# Mutating a minibinder against a GAF domain-containing protein

A protein surface that mixes hydrophobic, acidic and basic side chains poses an awkward chemical problem. A binder must cover the nonpolar groups while accommodating the charges beside them, and any polar group it buries needs a partner to replace the water it loses. The site studied here, on a GAF domain-containing protein, was such a surface, assembled from loops, strands and helices. All structures and binding outcomes described here came from computation, and none was measured.

Target sequence: MMHDYQAMIDQLRESLNVDFIGLAMPSDLILQTDIHWRYVSGETNERYKKIELKKGKGVAGIVIKTGRDWIELDIESSSLQTHLFDFPIIRFEKLTNFIAVPLWKYNKVAAVLLIGNRSKRPFTLTMHEQLKTSIEQGLGAFYRKDVINSVKA

Starting binder sequence: DIELTLEVLYKIYRAKKRGKPADFSKLDYPENQEKAKQYQALSPEEQQRYIELAERYFERNFGDR

Predicted complex (target, then binder):
């Protein structure tokens, strides 16, 4: 089954009413590395095409390594601000916040979906709940994998 | 019901975890300021509902962050 990921993220960006969406994928799924932004929506230039990340590097590489959602509500007030050189998608697209989530295939993190706004425009609770609902059953060939966390006192 | 931004909700969550009143003084975007003002105008009982929402929301989604 062939999926139109560009159309999917264009539609998602419109429905969430956010400034930017990116979908990153590793070229080497075994090692989960050689990570590129394969599809973007709302981009302001084409510099995302030059980004190449290793596992554990950049927003996408860190999410691939951790397998966990990563939310930065205000990058300016975050420790990330002093390390923006290490996060080219944030720098190139001038993001002021982001939500980045892992997507799974073959029991591995195989994509990262990034949602971001510019100019300090905030995320709402409604938008984040819509995002979760929209990808609950997956995105194309990718799935969301919920880890049941047991919380011990 | 108030539709809070995630920044306002997070400030509420952090205040609960620290045992301190929520501090909205550094929010500079108009929508954040408006939502903080709406929350601050609520009764303590109604504020408690949003505190509980914030706890459930951030613990459920990001536990131990």
């Amino acid at each position: 089954m062939m999926h139109d990921y560009q159309a999917m993220i264009d539609q998602l960006r419109e429905s969430l009413n956010v400034d930017f969406i990116g979908l990153a994928m590793p070229s080497d799924l075994i090692l989960q590395t050689d990570i590129h932004w394969r599809y973007v929506s709302g981009e302001t230039n084409e510099r995302y095409k030059k980004i190449e990340l290793k596992k554990g590097k950049g927003v996408a590489g860190i999410v691939i390594k951790t397998g966990r959602d990563w939310i930065e509500l205000d990058i300016e007030s975050s420790s990330l601000q002093t390390h923006l050189f290490d996060f080219p998608i944030i720098r190139f697209e001038k993001l002021t916040n982001f939500i980045a989530v892992p997507l799974w295939k073959y029991n591995k993190v195989a994509a990262v979906l990034l949602i971001g706004n510019r100019s300090k425009r905030p995320f709402t609770l409604t938008m984040h709940e819509q995002l979760k609902t929209s990808i609950e059953q997956g995105l194309g060939a990718f799935y969301r994998k919920d880890v049941i966390n047991s919380v011990k006192a | 019901d108030i539709e809070l931004t995630l920044e306002v909700l997070y400030k509420i969550y952090r205040a609960k975890k620290r045992g301190k009143p929520a501090d909205f003084s550094k929010l500079d975007y108009p929508e954040n300021q408006e939502k903080a003002k709406q929350y601050q105008a609520l009764s303590p009982e109604e504020q408690q509902r949003y505190i509980e929402l914030a706890e459930r929301y951030f613990e459920r989604n990001f536990g131990d962050r």

The binder was a 65-residue minibinder that met the target through three helices and their adjoining loops. At each step, one or more mutations were made in the running best, and the variant was compared with it.

## Step 1: Leu4 to Val

Leu4, in the binder's N-terminal loop, formed a backbone-to-backbone hydrogen bond with target Leu125. Following its mutation to Val, predicted binding was essentially unaltered, and the mutation was not kept. Val4 preserved the bond and also rested against Leu125. A main-chain interaction can probably tolerate such a modest change of side chain.

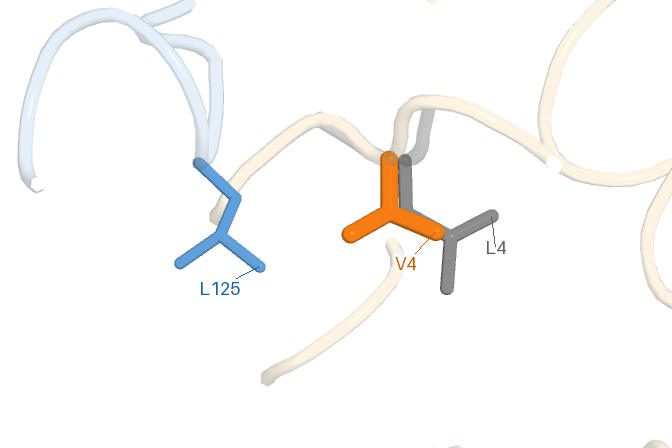
Leu4 to Val beside target Leu125, with the old side chain in gray, the new one in orange and target residues in blue. Here and below, any dashes link polar atoms that lie close in one sampled model; only those that persist from model to model count as bonds in the text.

## Step 2: Glu7 to Asn

Glu7, in the binder's first helix, held its negative charge near that of target Asp74. The binder with Asn here was a stronger predicted hit and became the running best. Asn7 hydrogen-bonded to the backbone of target Leu73, which binder Phe58 now also touched. The neutral amide probably helped both by removing a repulsion and by supplying a hydrogen-bond donor.

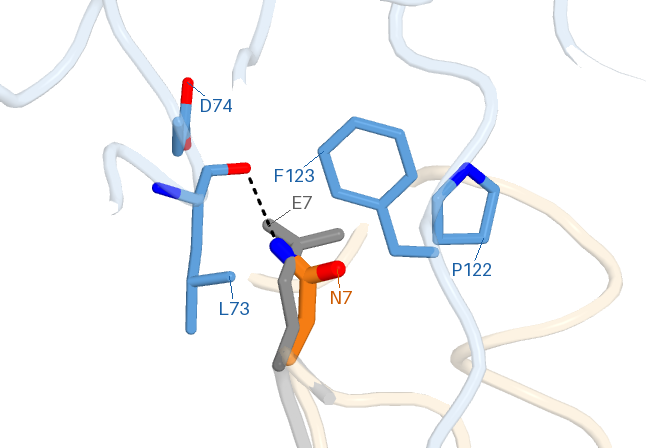
Glu7 to Asn, with target Leu73, Asp74, Pro122 and Phe123.

## Step 3: Tyr10 to Phe

Tyr10, also in the first helix, lay against target Leu73. The Phe variant gave parity in predicted affinity and was set aside. Its ring still met Leu73, although binder Phe58 lost contact with that residue and binder Asn61 with target Ile71. The hydroxyl appeared to contribute little.

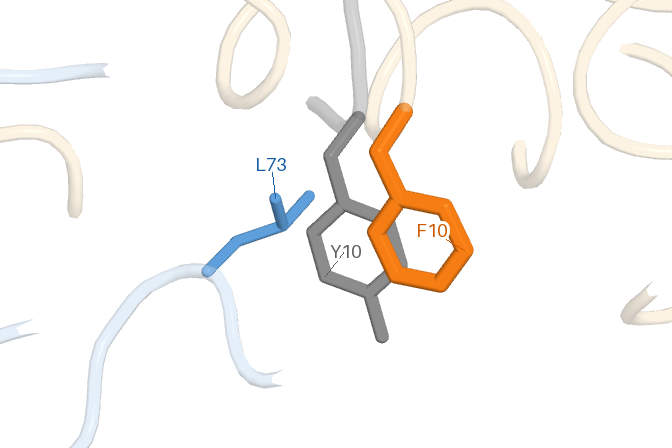
Tyr10 to Phe, with target Leu73.

## Step 4: Asp64 to Glu

Asp64, in the binder's C-terminal loop, had no persistent partner on the target. With Glu in its place, computed affinity showed no real departure from the running best, and Asp was retained. The longer acid found no partner either, consistent with the neutral result.

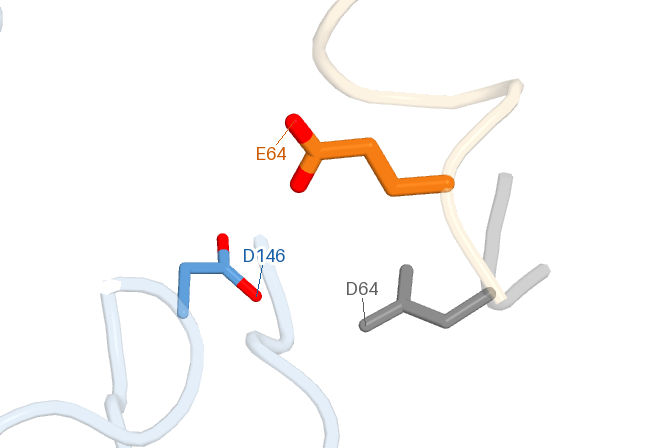
Asp64 to Glu, with target Asp146 and the old binder superimposed on the new pose.

## Step 5: Tyr29 to Trp

Tyr29, in the loop preceding the binder's second helix, lay along target Lys120, Arg121 and Pro122. The Trp variant showed much better predicted binding and became the running best. Trp29 kept those contacts, extended to target Asp74, Thr96 and Asn97, and hydrogen-bonded to Asp74. The larger indole probably filled this recess more completely while offering its NH to the acid. The gain came even though binder Asp28 now lay near the like-charged Asp74.

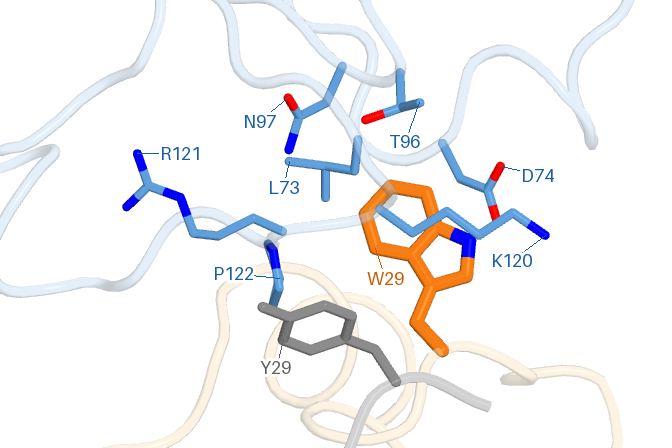
Tyr29 to Trp, with target Leu73, Asp74, Thr96, Asn97, Lys120, Arg121 and Pro122.

## Step 6: Arg60 to Lys

Arg60, in the binder's third helix, made no lasting contact with the target. Following mutation to Lys, modelled binding was about the same, so the running best stood. Lys60 sat near the positive charge of target Lys132, and binder Tyr57 lost its hydrogen bond to target His128. Neither change appeared to cost much.

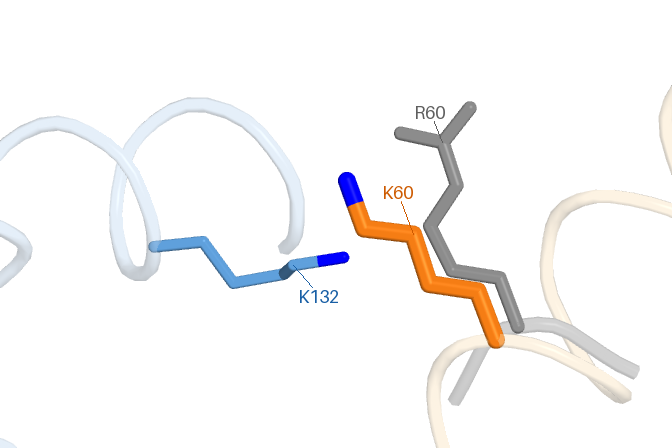
Arg60 to Lys, with target Lys132.

## Step 7: Asn32 to Gly

Asn32, in the binder's second helix, rested on target Pro122. The binder with Gly was a far weaker predicted hit than the running best and was discarded. The Pro122 contact vanished, binder Trp29 withdrew from target Thr96 and Asn97, and binder Asn7 lost its bond to target Leu73. A new salt bridge between binder Asp28 and target Lys120 did not compensate. Glycine may have both removed a supporting side chain and loosened the helix next to Trp29.

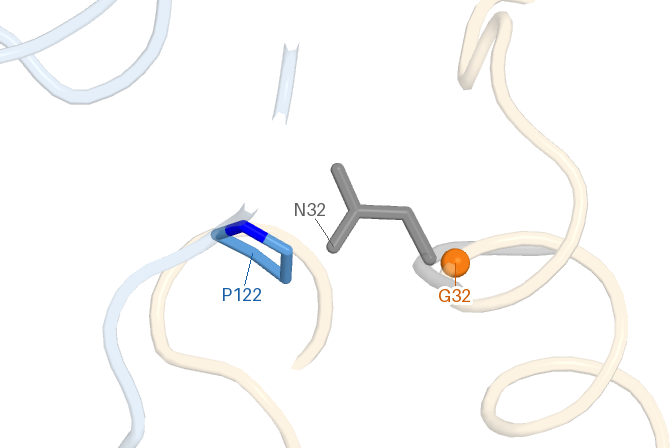
Asn32 to Gly, with target Pro122.

## Step 8: Phe62 to Tyr

Phe62, in the binder's C-terminal loop, had touched target Ile71 at the start but had no consistent contact in the running best. Mutation to Tyr left predicted affinity at parity and was not adopted. Tyr62 reached target Ile71, Asn149, Ser150 and Val151. These last residues lie at the target's possibly mobile C-terminus, which might explain why the added contact brought no benefit.

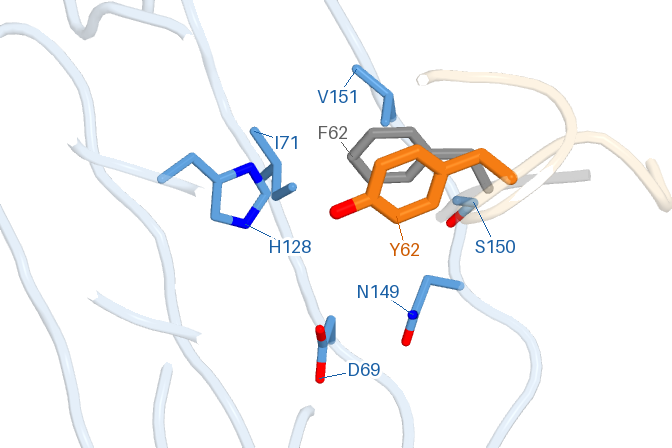
Phe62 to Tyr, with target Asp69, Ile71, His128, Asn149, Ser150 and Val151.

## Step 9: Trp29 to Gly

Binder Trp29 spanned target Asp74, Thr96, Asn97 and Lys120 through Pro122, with a hydrogen bond to Asp74. With Gly there, computed affinity declined from the running best, and Trp was retained. Gly29 made none of these contacts, and a salt bridge from binder Asp28 to target Lys120 again failed to make up the loss. Together with step 5, this suggested that the recess favored a large ring.

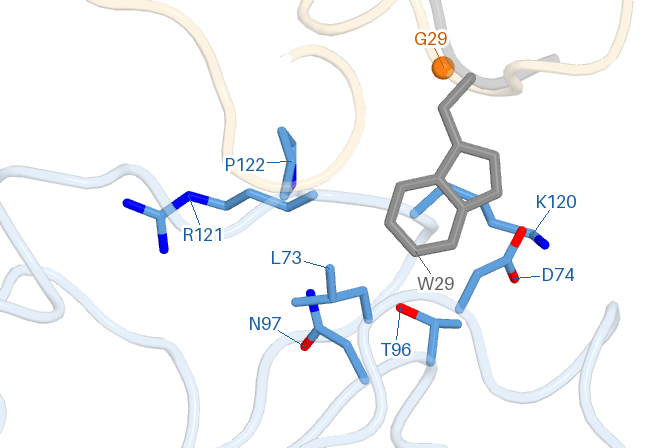
Trp29 to Gly, with target Leu73, Asp74, Thr96, Asn97, Lys120, Arg121 and Pro122.

## Step 10: Asp28 to Lys, Arg60 to Lys and Gly63 to Pro

Binder Asp28, a loop residue, lay near the acidic target Asp74, whereas Arg60 in the third helix and Gly63 in the following loop had no regular partners. The triple variant showed better predicted binding, and all three mutations entered the running best.

Lys28 and Pro63 made no persistent contacts, and Lys60 again neighbored target Lys132. Elsewhere, binder Phe62 met target His128, and binder Arg65 hydrogen-bonded to the backbone of target Ile71. Relief of the repulsion at Asp74 and stiffening of the tail by proline were both plausible causes. Lys60 alone had been neutral in step 6, but the individual contributions could not be separated.

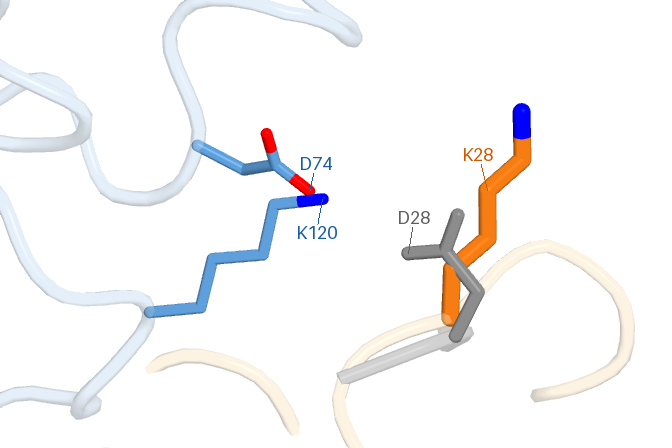
Asp28 to Lys, with target Asp74 and Lys120.

## Step 11: Glu3 to Arg

Glu3, in the binder's N-terminal loop, lay against target Thr124 and hydrogen-bonded to both the backbone and side chain of target Thr126. Following mutation to Arg, predicted binding was greatly reduced, and the variant was dropped. Arg3 only grazed Thr126. That threonine lies near the start of a helix, where exposed backbone NH groups tend to favor a negatively charged acceptor, a role that arginine could not fill.

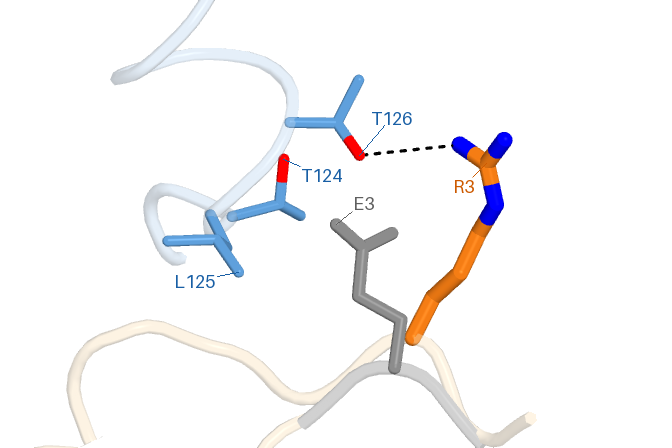
Glu3 to Arg, with target Thr124, Leu125 and Thr126.

## Step 12: Asn7 to Asp

Asn7, in the binder's first helix, was hydrogen-bonded to the backbone of target Leu73. The binder with Asp was a weaker predicted hit, so Asn remained. Asp7 lost the bond and merely brushed target Leu73, Asp74, Pro122 and Phe123. Since Asp and Asn are nearly identical in size, and Glu had also fared worse than Asn, the likely cause was an acid that lacked a donor and sat near Asp74.

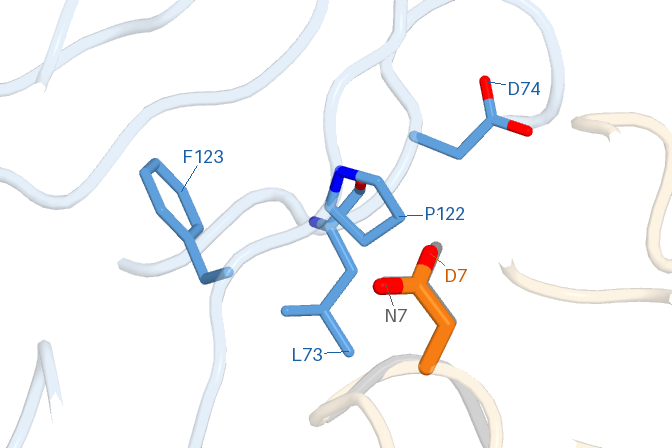
Asn7 to Asp, with target Leu73, Asp74, Pro122 and Phe123.

## Step 13: Leu6 to Phe, Glu31 to Asp and Phe62 to Arg

Leu6, in the binder's first helix, nestled among target Leu73, Phe123, Thr124 and Leu125 and shared a backbone hydrogen bond with Phe123. Glu31, in the second helix, touched target Pro122, while Phe62 in the tail now covered target Asp69, Ile71 and His128. Mutating all three gave a large loss of predicted affinity, and none was kept.

Phe6 retained the backbone bond but traded Thr124 and Leu125 for Ile71 and His128. Asp31 still met Pro122, whereas Arg62 disengaged, and binder Asn61 and Arg65 lost hydrogen bonds to the target. Disturbed hydrophobic packing was a likely cause, although this variant could not assign it to one mutation.

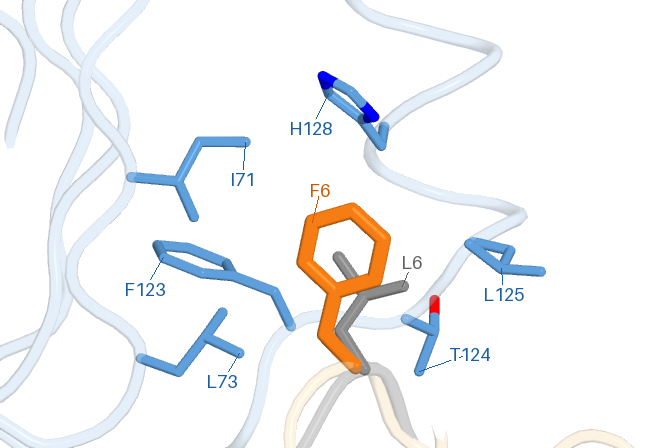
Leu6 to Phe, with target Ile71, Leu73, Phe123, Thr124, Leu125 and His128.

## Step 14: Glu3 to Trp, Leu53 to Ile and Asp64 to Gln

Binder Glu3 engaged target Thr124 and Thr126, Leu53 in the third helix leaned on target Leu125, and Asp64 in the tail had by now formed a salt bridge with target Arg68. With all three mutated, computed affinity fell far below the running best, which was retained. Trp3 and Gln64 had no stable contacts, Ile53 scarcely reached Leu125, and the binder shifted on the target. The loss probably reflected several weakened attachments, with the share of each unknown.

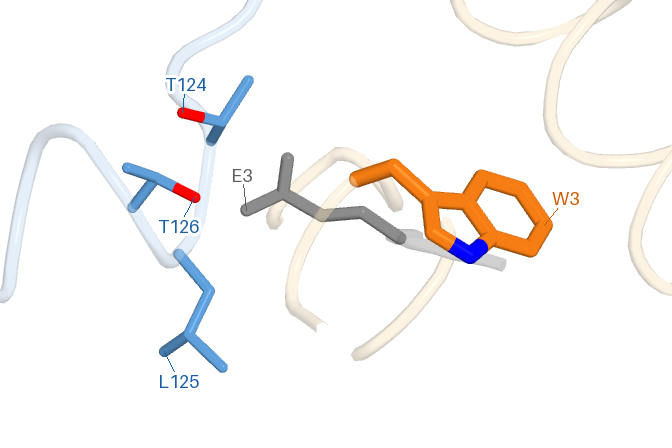
Glu3 to Trp, with target Thr124, Leu125 and Thr126.

## Step 15: Glu3 to Gln

Binder Glu3, with its contact to target Thr124 and hydrogen bonds to Thr126, was next replaced by its amide counterpart. The Gln variant showed poorer predicted binding and was not kept. Despite its similar length, Gln3 lost the bonds and made only glancing contact with Thr126. The neutral amide cost less than Arg had, a pattern consistent with a preference for the carboxylate itself.

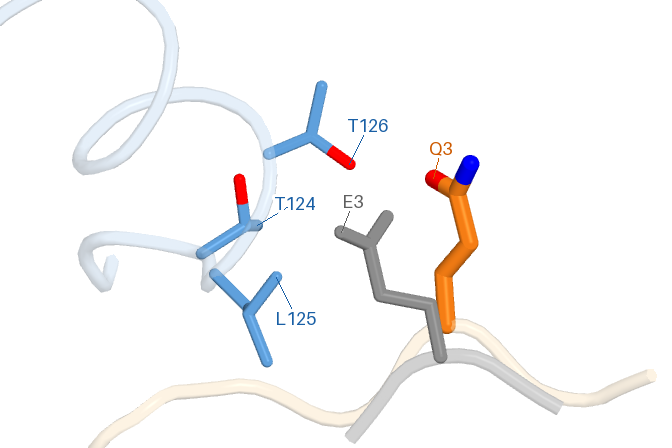
Glu3 to Gln, with target Thr124, Leu125 and Thr126.

## Step 16: Leu6 to Phe

Binder Leu6, seated among target Leu73 and Phe123 through Leu125, was here mutated alone. Following the change to Phe, predicted binding was sharply reduced, and Leu was retained. Phe6 kept the leucine's contacts and added target His128, while binder Tyr57 reached target Glu129. However, binder Glu3 lost its contact with target Thr124 and its bond to the Thr126 backbone. The bulkier ring probably displaced the neighboring N-terminal loop, and this mutation could have sufficed for the loss in step 13.

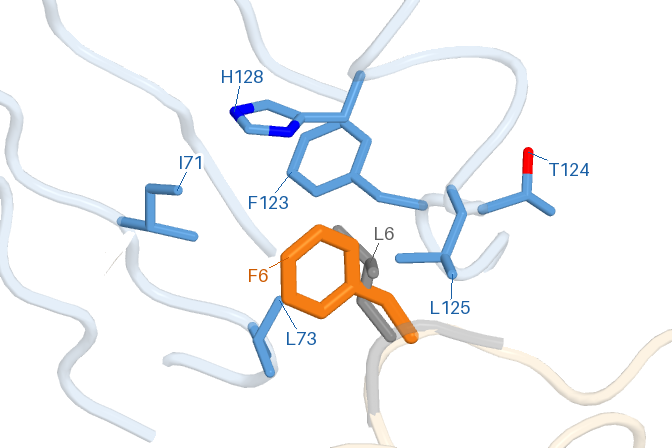
Leu6 to Phe as a single mutation, with target Ile71, Leu73, Phe123, Thr124, Leu125 and His128.

## Step 17: Tyr57 to Phe

Tyr57, in the binder's third helix, lay against target Leu125 and His128 and hydrogen-bonded to the histidine. The binder with Phe was a stronger predicted hit and became the running best. Phe57 maintained both packing contacts without the hydrogen bond. The contacts alone did not explain the gain, although the hydroxyl may have cost more to strip of water than its bond repaid.

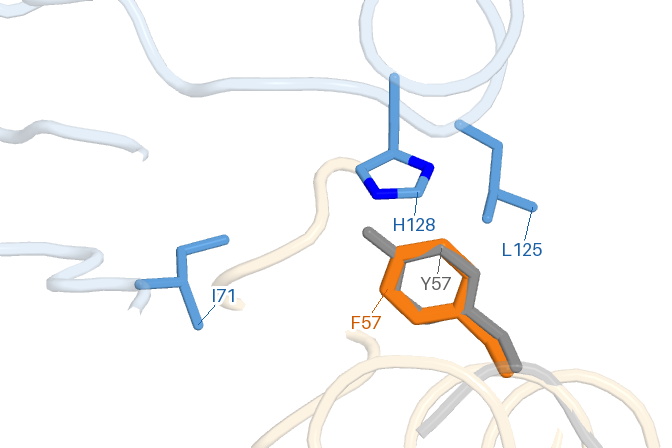
Tyr57 to Phe, with target Ile71, Leu125 and His128.

## Step 18: Ala22 to Pro

Ala22 occupied a binder loop away from the target. The Pro variant gave parity in predicted affinity and was not adopted. Pro22 likewise made no contact, and the loop apparently accommodated it.

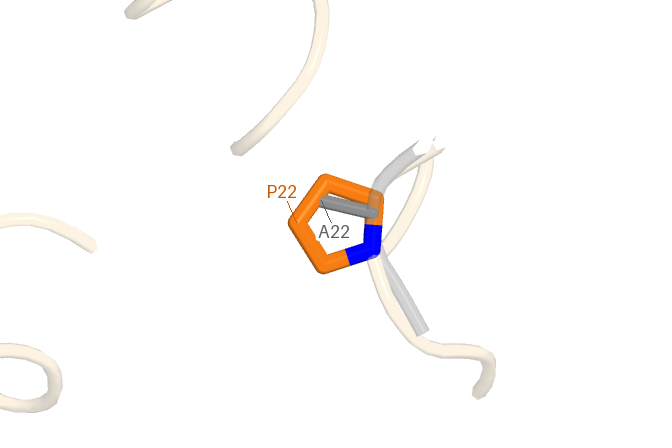
Ala22 to Pro, with no target residue near enough to be drawn.

## The final design

The best design overall emerged from step 17 and carried Glu7 to Asn, Asp28 to Lys, Tyr29 to Trp, Tyr57 to Phe, Arg60 to Lys and Gly63 to Pro. Its predicted binding was far better than that of the starting binder, and its interface was modelled with confidence.

Final binder sequence: DIELTLNVLYKIYRAKKRGKPADFSKLKWPENQEKAKQYQALSPEEQQRYIELAERFFEKNFPDR

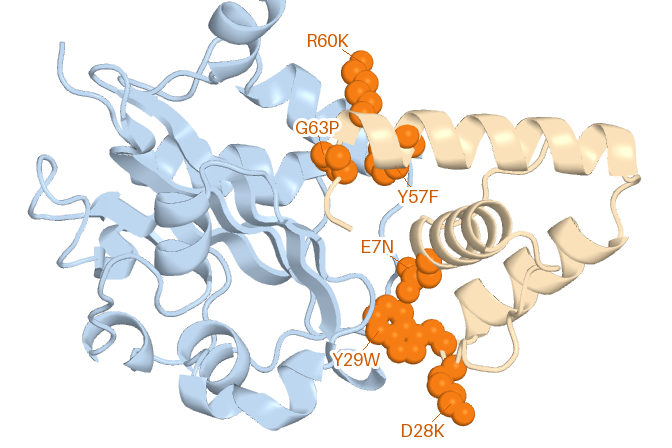
The final complex, with the target in pale blue, the binder in pale orange and side chains that differ from the start as orange spheres.

## What the target favored

The predictions favored a close-fitting hydrophobic center over target Leu73, Phe123 and Leu125, with Leu at binder position 6. Around it, Leu53 and Phe57 covered target Leu125, and either Tyr or Phe served at binder position 10. Position 29 was best filled by Trp, which spanned target Asp74, Thr96, Asn97 and Lys120 through Pro122. Its hydrogen bond to Asp74 was absent from the final model, so shape may have mattered more. Binder Asn32 supported the same region at Pro122.

The polar preferences were specific: Glu at binder position 3 for the start of the target helix at Thr126, and neutral Asn at position 7 for the backbone of target Leu73. In the binder's tail, Phe62 over target Ile71 and His128 and Asp64 paired with target Arg68 completed the interface, although their importance was less well established.

The predictions argued against acids at binder position 7, loss of the carboxylate at position 3, an aromatic ring at position 6, and glycine at position 29 or 32. Added contacts were not enough in themselves, particularly when they came at the expense of these central interactions.